Side-chain swaps in a minibinder against a Haloferax SWIM-type domain-containing protein

The target was a SWIM-type domain-containing protein from Haloferax: MSAPQTTTVPETHMDLSARDAKALTEPMKVVECDPGVWNDSEIAVYSEDRRYIVSLPAGYCECEDAHYRNSKCKHQRRVEFALGLRDIPSWANPNAIDDQLLRRLEEREDDE

The starting minibinder was: SPAMAILLEGMKPYLYEMTDEWLGGGAEAEAEEIVEENFDEILELFEQSDSHEEFIEKLRAFVLKKAAAN

All structures and binding effects described here were predicted by computation, and none was measured.

1. From what the model said, Ile56Lys likely had no real effect on binding. Position 56 lay in the binder's third helix, where neither isoleucine nor lysine kept a lasting contact with the target, so the new charge apparently had nothing to work with. The starting design remained the incumbent.

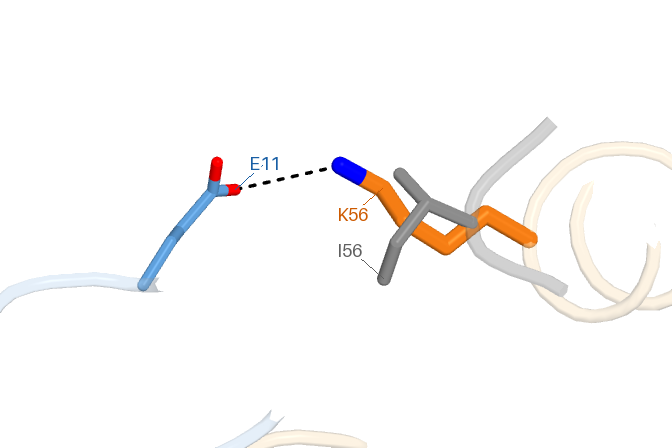
Ile56Lys is shown with target Glu11, with the old side chain in gray, the new one in orange and the target in blue. The close-ups each come from a single predicted structure, whose polar contacts are dashed; the discussion ignores those that don't recur across predictions.

2. The Ala3Ser + Met4Pro + Leu7Arg + Ser49Ile variant was predicted to reduce affinity severely. In the incumbent's first helix, Ala3 had rested on target Thr25, Met4 on target Ala21, and Leu7 against target Ala21, Trp91 and Ala96, while loop residue Ser49 only grazed target Ala18. The variant could not be placed reliably, so its contacts were unknown. A proline in a helix and a charge on a nonpolar patch were both plausible culprits, though neither was tested alone.

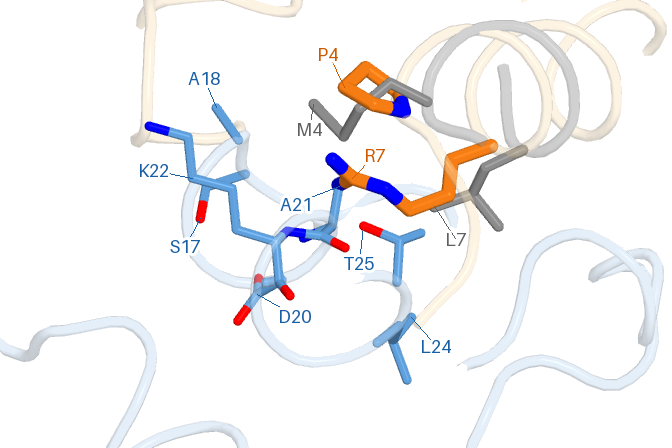
Leu7Arg and Met4Pro are laid onto the earlier design's pose, near target Ala18, Ala21, Leu24 and Thr25.

3. With Tyr14Phe + Leu15Met + His52Ser applied, modelled binding was enhanced. In the first helix, Phe14 kept the tyrosine's contacts with target Pro10 and Met14 and added His13 and Trp91, while Met15 brushed target Met14, which the leucine had not held. In the third helix, Ser52 stayed against target Asp15 but gave up the histidine's packing and backbone hydrogen bond with target Met14. Binder Ile56 now reached that methionine. Broader nonpolar packing may have outweighed the lost hydrogen bond, and all three swaps passed into the new incumbent.

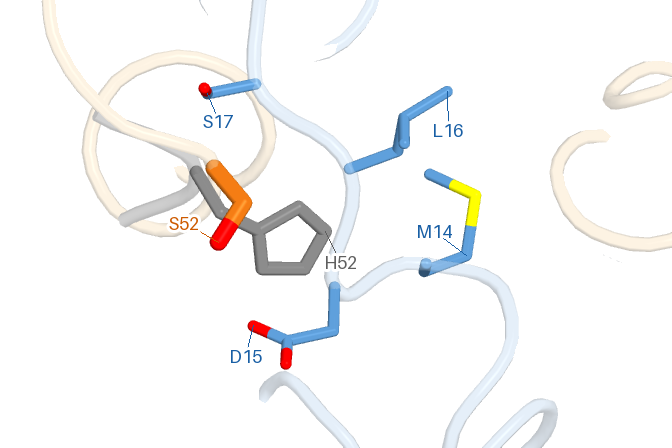
His52Ser is shown beside target Met14, Asp15, Leu16 and Ser17.

4. According to the model, Phe14Gly + Glu21Asp + Phe55Asn likely diminished binding a great deal. Binder Phe14 had covered target Pro10, His13, Met14 and Trp91, and Phe55 had met the same methionine from the third helix. Binder Glu21, in the first helix, had only skimmed target Thr8 and Val9. No trustworthy complex emerged for the variant. Removing both rings probably stripped the cover from target Met14 and may also have loosened the binder's own fold.

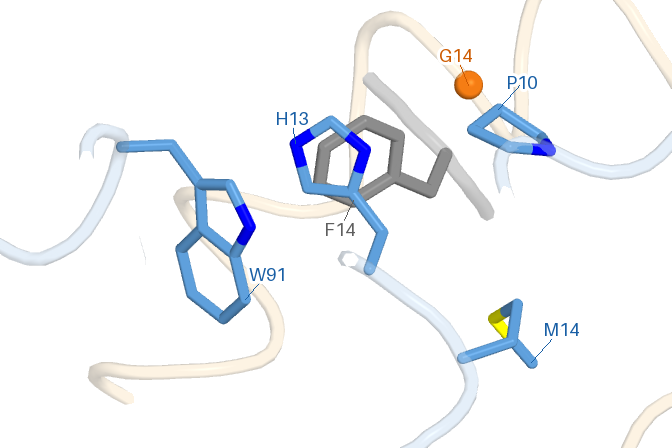
Phe14Gly is shown with target Pro10, His13, Met14 and Trp91.

5. In the computed complex, Met4Leu + Phe14Glu + Glu17Asp + Ser52Val was roughly affinity-neutral. Along the first helix, Leu4 still sat on target Ala21, Asp17 made a faint new contact with target Pro10, and Glu14 kept target His13 and Met14 but let go of Pro10 and Trp91. Binder Asp50 also lost a backbone hydrogen bond to target Arg19. Val52, however, spread along the target from Met14 to Ser17, where serine had met only Asp15. Gains and losses may have cancelled, and the incumbent stayed.

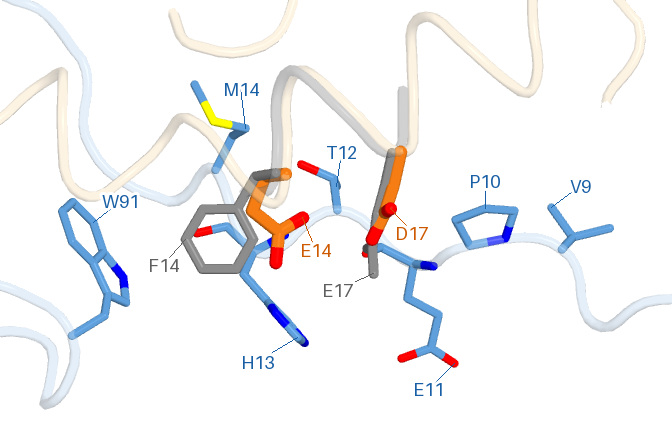
Phe14Glu and Glu17Asp are shown with target Pro10, His13, Met14 and Trp91.

6. With Ile56Lys applied to this newer incumbent, predicted binding was about maintained. The binder's isoleucine now lay against target Met14, and lysine kept only a glancing contact there. That bit of packing seemed to be worth little, and the swap was not kept.

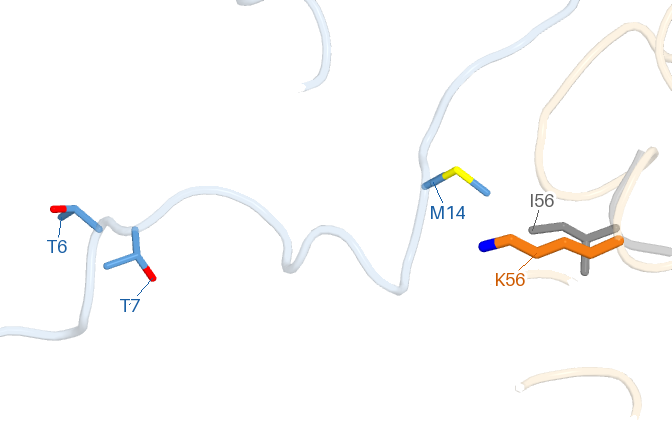
Ile56Lys is shown with target Thr6, Thr7 and Met14.

7. The model indicated that Ile6Leu + Glu32Arg + Ile56Lys + Lys58Arg likely enhanced binding. Leu6, in the first helix, kept the isoleucine's contacts with target Asn93 and Ala96 and added Asn95, while its neighbor Leu7 gained target Thr25. This time Lys56 lay against target Met14 as isoleucine had. Binder positions 32 and 58, in the second and third helices, had no stable contact before or after. Ile56Lys alone had been neutral, so the gain presumably needed at least one of the other swaps. All four entered the incumbent.

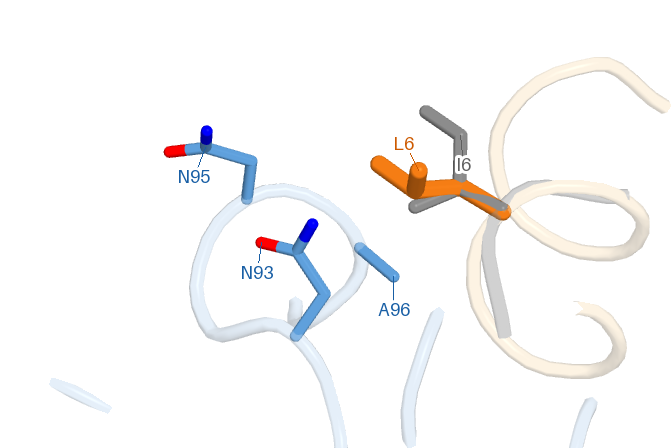
Ile6Leu is shown beside target Asn93, Asn95 and Ala96.

8. The Glu21Gln variant was predicted to be affinity-enhancing. Neither side chain at this first-helix position held on to the target, and the new contacts appeared elsewhere. Binder Phe14 picked up target Pro10 again, binder Met18 settled against target Glu11, and binder Lys56 hydrogen-bonded to that glutamate's backbone. Removing a negative charge may have let this acidic part of the target come closer, although that link was only an inference. Gln21 was carried forward.

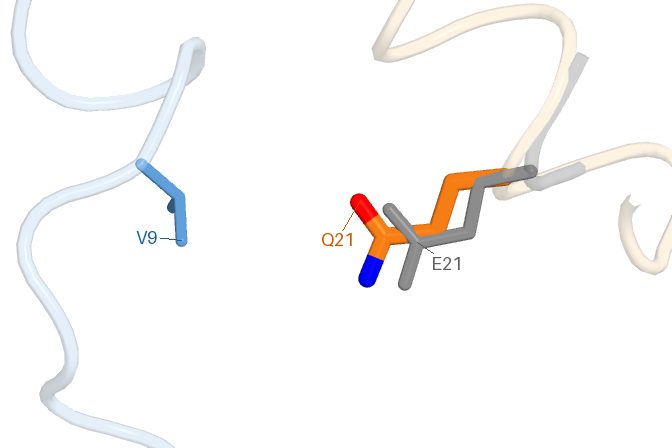
Glu21Gln is shown with target Val9.

9. With Met4Leu + Leu7Phe + Phe14Glu + Lys56Ile applied, computed binding was sharply reduced. Leu4 lost target Lys22, and Phe7 traded target Leu16's neighbor in the pocket, Ala96, for Leu24 and Ile97. Glu14 hydrogen-bonded to target Thr12 and the His13 backbone but abandoned Pro10 and Trp91. Ile56 touched target Val9 and Met14, without the lysine's hydrogen bond to Glu11 or its salt bridge with Asp15. Binder Ala3, Glu17 and Met18 each lost packing too. The new contacts apparently could not repay such widespread losses, and the incumbent stood.

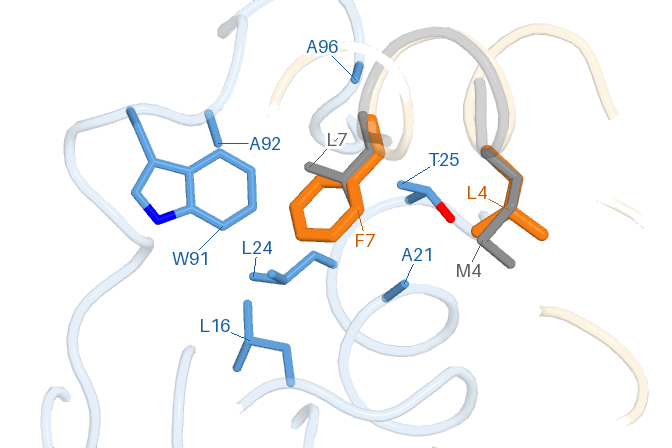
Leu7Phe and Met4Leu are shown among target Leu16, Ala21, Leu24, Thr25, Trp91 and Ala96.

10. From what the model said, Leu6Ala + Phe46Tyr + Ser52Ala + Lys56Gly likely diminished binding greatly. Ala6 kept only a light touch on target Asn93 and Ala96, Ala52 merely skimmed target Asp15 to Ser17, and Gly56 lost everything the lysine had held. In the second helix, Tyr46 gave up packing against target Leu16 but hydrogen-bonded to the backbone of Leu16 and Ser17. Binder Leu7, Met15 and Met18 also shed contacts. Trimming three side chains at once probably cost too much surface, though the tyrosine could have contributed.

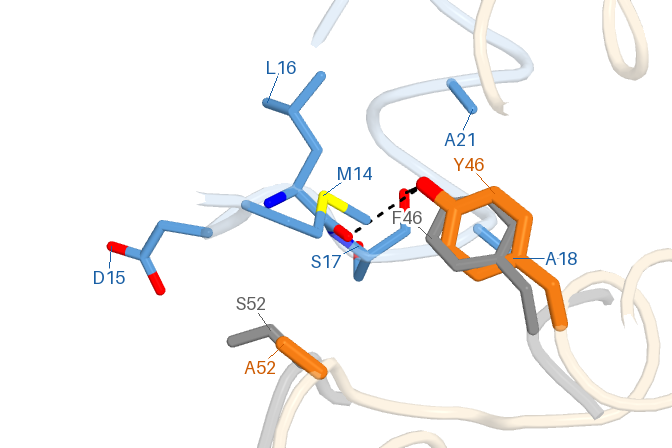
Phe46Tyr and Ser52Ala are shown with target Met14 through Ala18 and Ala21.

11. In the modelled complex, Leu7Ile + Met11Trp + Phe14Tyr + Glu47Phe was a strongly affinity-reducing change. Leu7 had nestled among target Leu16, Ala21, Thr25, Trp91, Ala92 and Ala96, whereas the beta-branched Ile7 reached only Thr25 and Ala96. One turn along, Trp11 kept target Trp91 but exchanged Met14 for Leu16, and Tyr14 lost target Pro10. Position 47, in the second helix, only grazed target Ala18 either way. Binder Met4 gained that alanine, but binder Met18 and Phe46 lost packing. A poorer fit along the first helix seemed the likeliest cause.

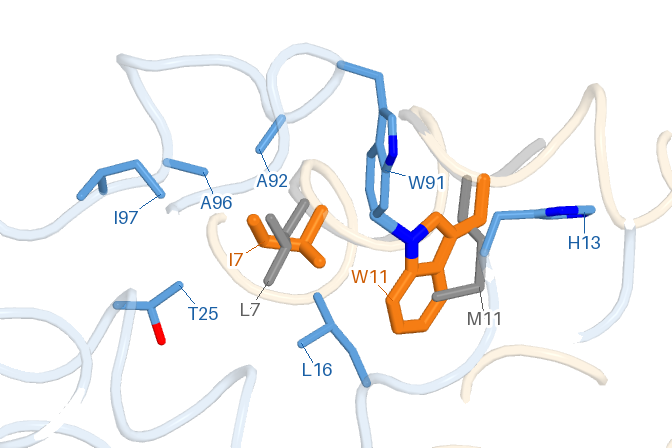
Leu7Ile and Met11Trp are shown with target Leu16, Thr25, Trp91, Ala92 and Ala96.

12. With Phe46Tyr applied alone, binding was expected to be reduced. The ring still lay on target Leu16, Ser17, Ala18 and Ala21, and the tyrosine added hydrogen bonds to the backbone of Leu16 and Ser17. Meanwhile, binder loop residue Asp50 lost its salt bridge with target Arg19. A hydroxyl must shed water to enter an interface, so its new bonds may have gained too little to cover that loss. The incumbent kept Phe46.

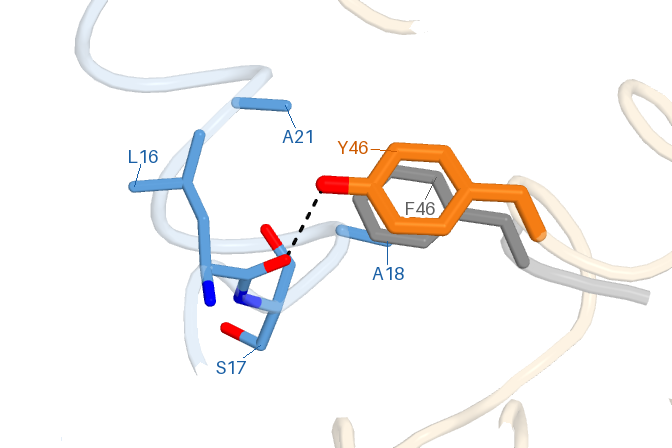
Phe46Tyr is shown against target Leu16, Ser17, Ala18 and Ala21.

13. The model suggested that Met11Leu + Glu17Ala + Phe55Tyr likely diminished binding. Leu11 retained the methionine's partners, target Met14 and Trp91, and Tyr55 stayed on target Met14. Ala17 only brushed target Thr7 and Pro10, where glutamate had rested on the proline, and binder Met18 came away from target Glu11. These small losses may have mattered, but the contacts did not single out a cause, and none of the swaps was kept.

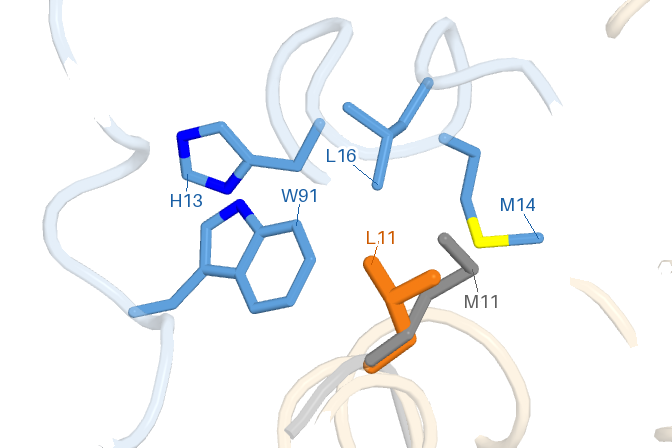
Met11Leu is shown with target His13, Met14, Leu16 and Trp91.

14. The Met4Leu + Leu6Ile + Phe14Tyr + Met15Leu variant was computed to lower affinity by a wide margin. Leu4 lost target Lys22, Ile6 lost target Asn95 and Tyr14 lost target Pro10, although Leu15 still met target Met14. Binder Met18 also slipped off target Pro10 and Glu11, and binder Phe46 off target Leu16. Every swap was conservative, and three restored starting residues, yet together they appeared to loosen both ends of the interface.

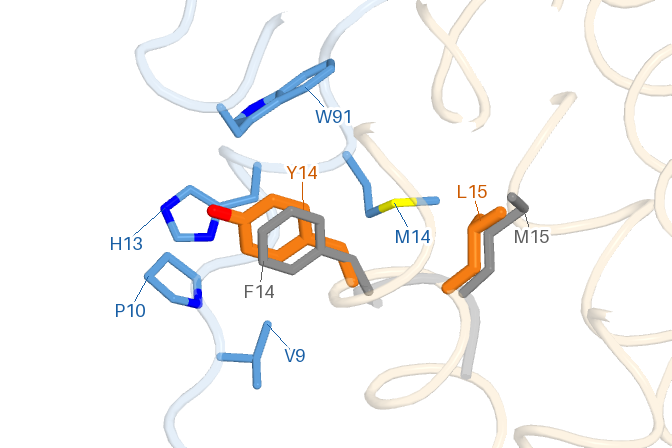
Phe14Tyr and Met15Leu are shown with target Val9, Pro10, His13, Met14 and Trp91.

15. With Gly10Glu applied, predicted binding fell steeply. This first-helix glycine had scarcely reached target Trp91. Glutamate pressed against both Trp91 and Asn93 of the target, while binder Leu6 lost Asn93 and binder Met18 lost target Pro10. The lack of a side chain had probably let the helix lie close to the tryptophan, and either bulk or charge could have spoiled that approach. The incumbent kept Gly10.

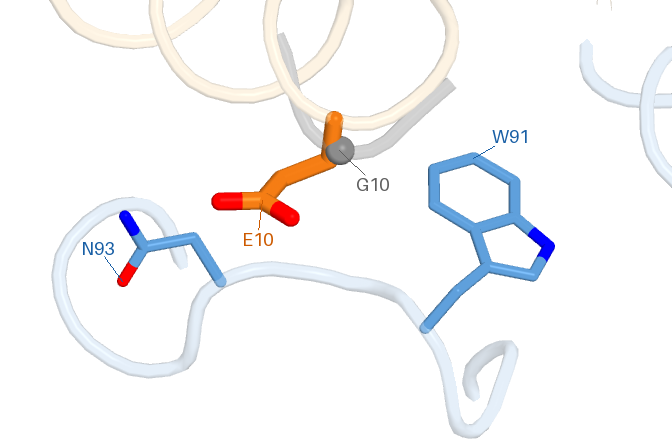
Gly10Glu is shown beside target Trp91 and Asn93.

16. In the predicted complex, Leu6Tyr was essentially affinity-neutral. Leucine had lain across target Asn93, Asn95 and Ala96, whereas tyrosine only grazed Ala96. Elsewhere, binder Ser52 gained target Leu16. Either that compensated, or the packing at position 6 counted for little. The incumbent was unchanged.

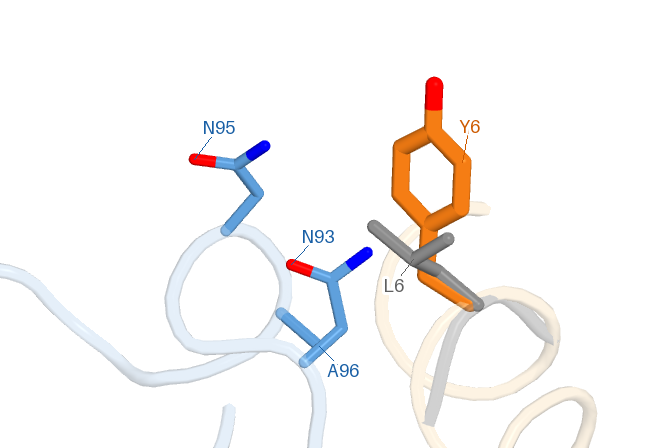
Leu6Tyr is shown with target Asn93, Asn95 and Ala96.

The best design overall was variant 8, which was predicted to bind far better than the start. It carried Ile6Leu + Tyr14Phe + Leu15Met + Glu21Gln + Glu32Arg + His52Ser + Ile56Lys + Lys58Arg.

Its sequence was: SPAMALLLEGMKPFMYEMTDQWLGGGAEAEAREIVEENFDEILELFEQSDSSEEFKERLRAFVLKKAAAN

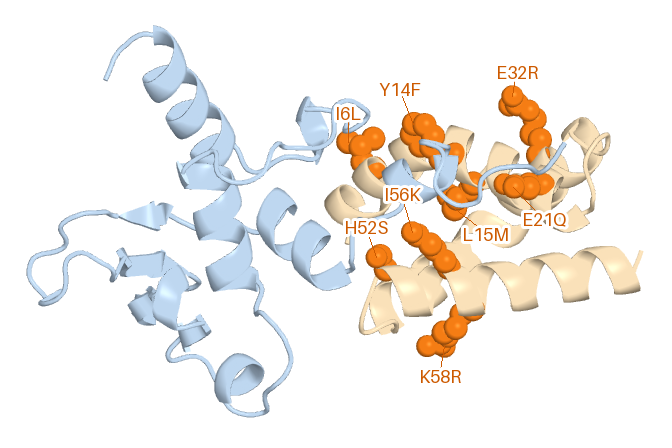
The whole final complex is shown with the target in pale blue, the binder in pale orange and the side chains that differ from the start as orange spheres.

The predictions favored a binder whose first helix laid a nonpolar face over target Met14, Ala21 and Trp91. Binder Leu7, Met11 and Phe14 formed the center of that face, with Ala3 and Met4 at one end and Gly10 leaving room for the tryptophan. Binder Met15, Met18 and Phe55 completed the cover around target Met14. Most of these positions changed only in groups, and Met18 never changed, so their individual preferences remained inferences. Phenylalanine featured at position 14 in every improved design, although glutamate was tolerated there in one combination.

Beyond that face, the predictions favored Phe46 against target Leu16 to Ala18, with binder Asp50 paired to target Arg19. They preferred neutral glutamine to glutamate at binder position 21. Binder Lys56 came to engage target Glu11 and Asp15, though it had brought nothing alone in earlier designs, and position 6 accepted tyrosine as well as leucine. The clearest things to avoid were glutamate at position 10 and tyrosine at 46, each of which added contacts of its own yet lowered predicted binding. Combinations that replaced Leu7, removed the rings at both 14 and 55, or shortened several interface side chains at once were also strongly disfavored.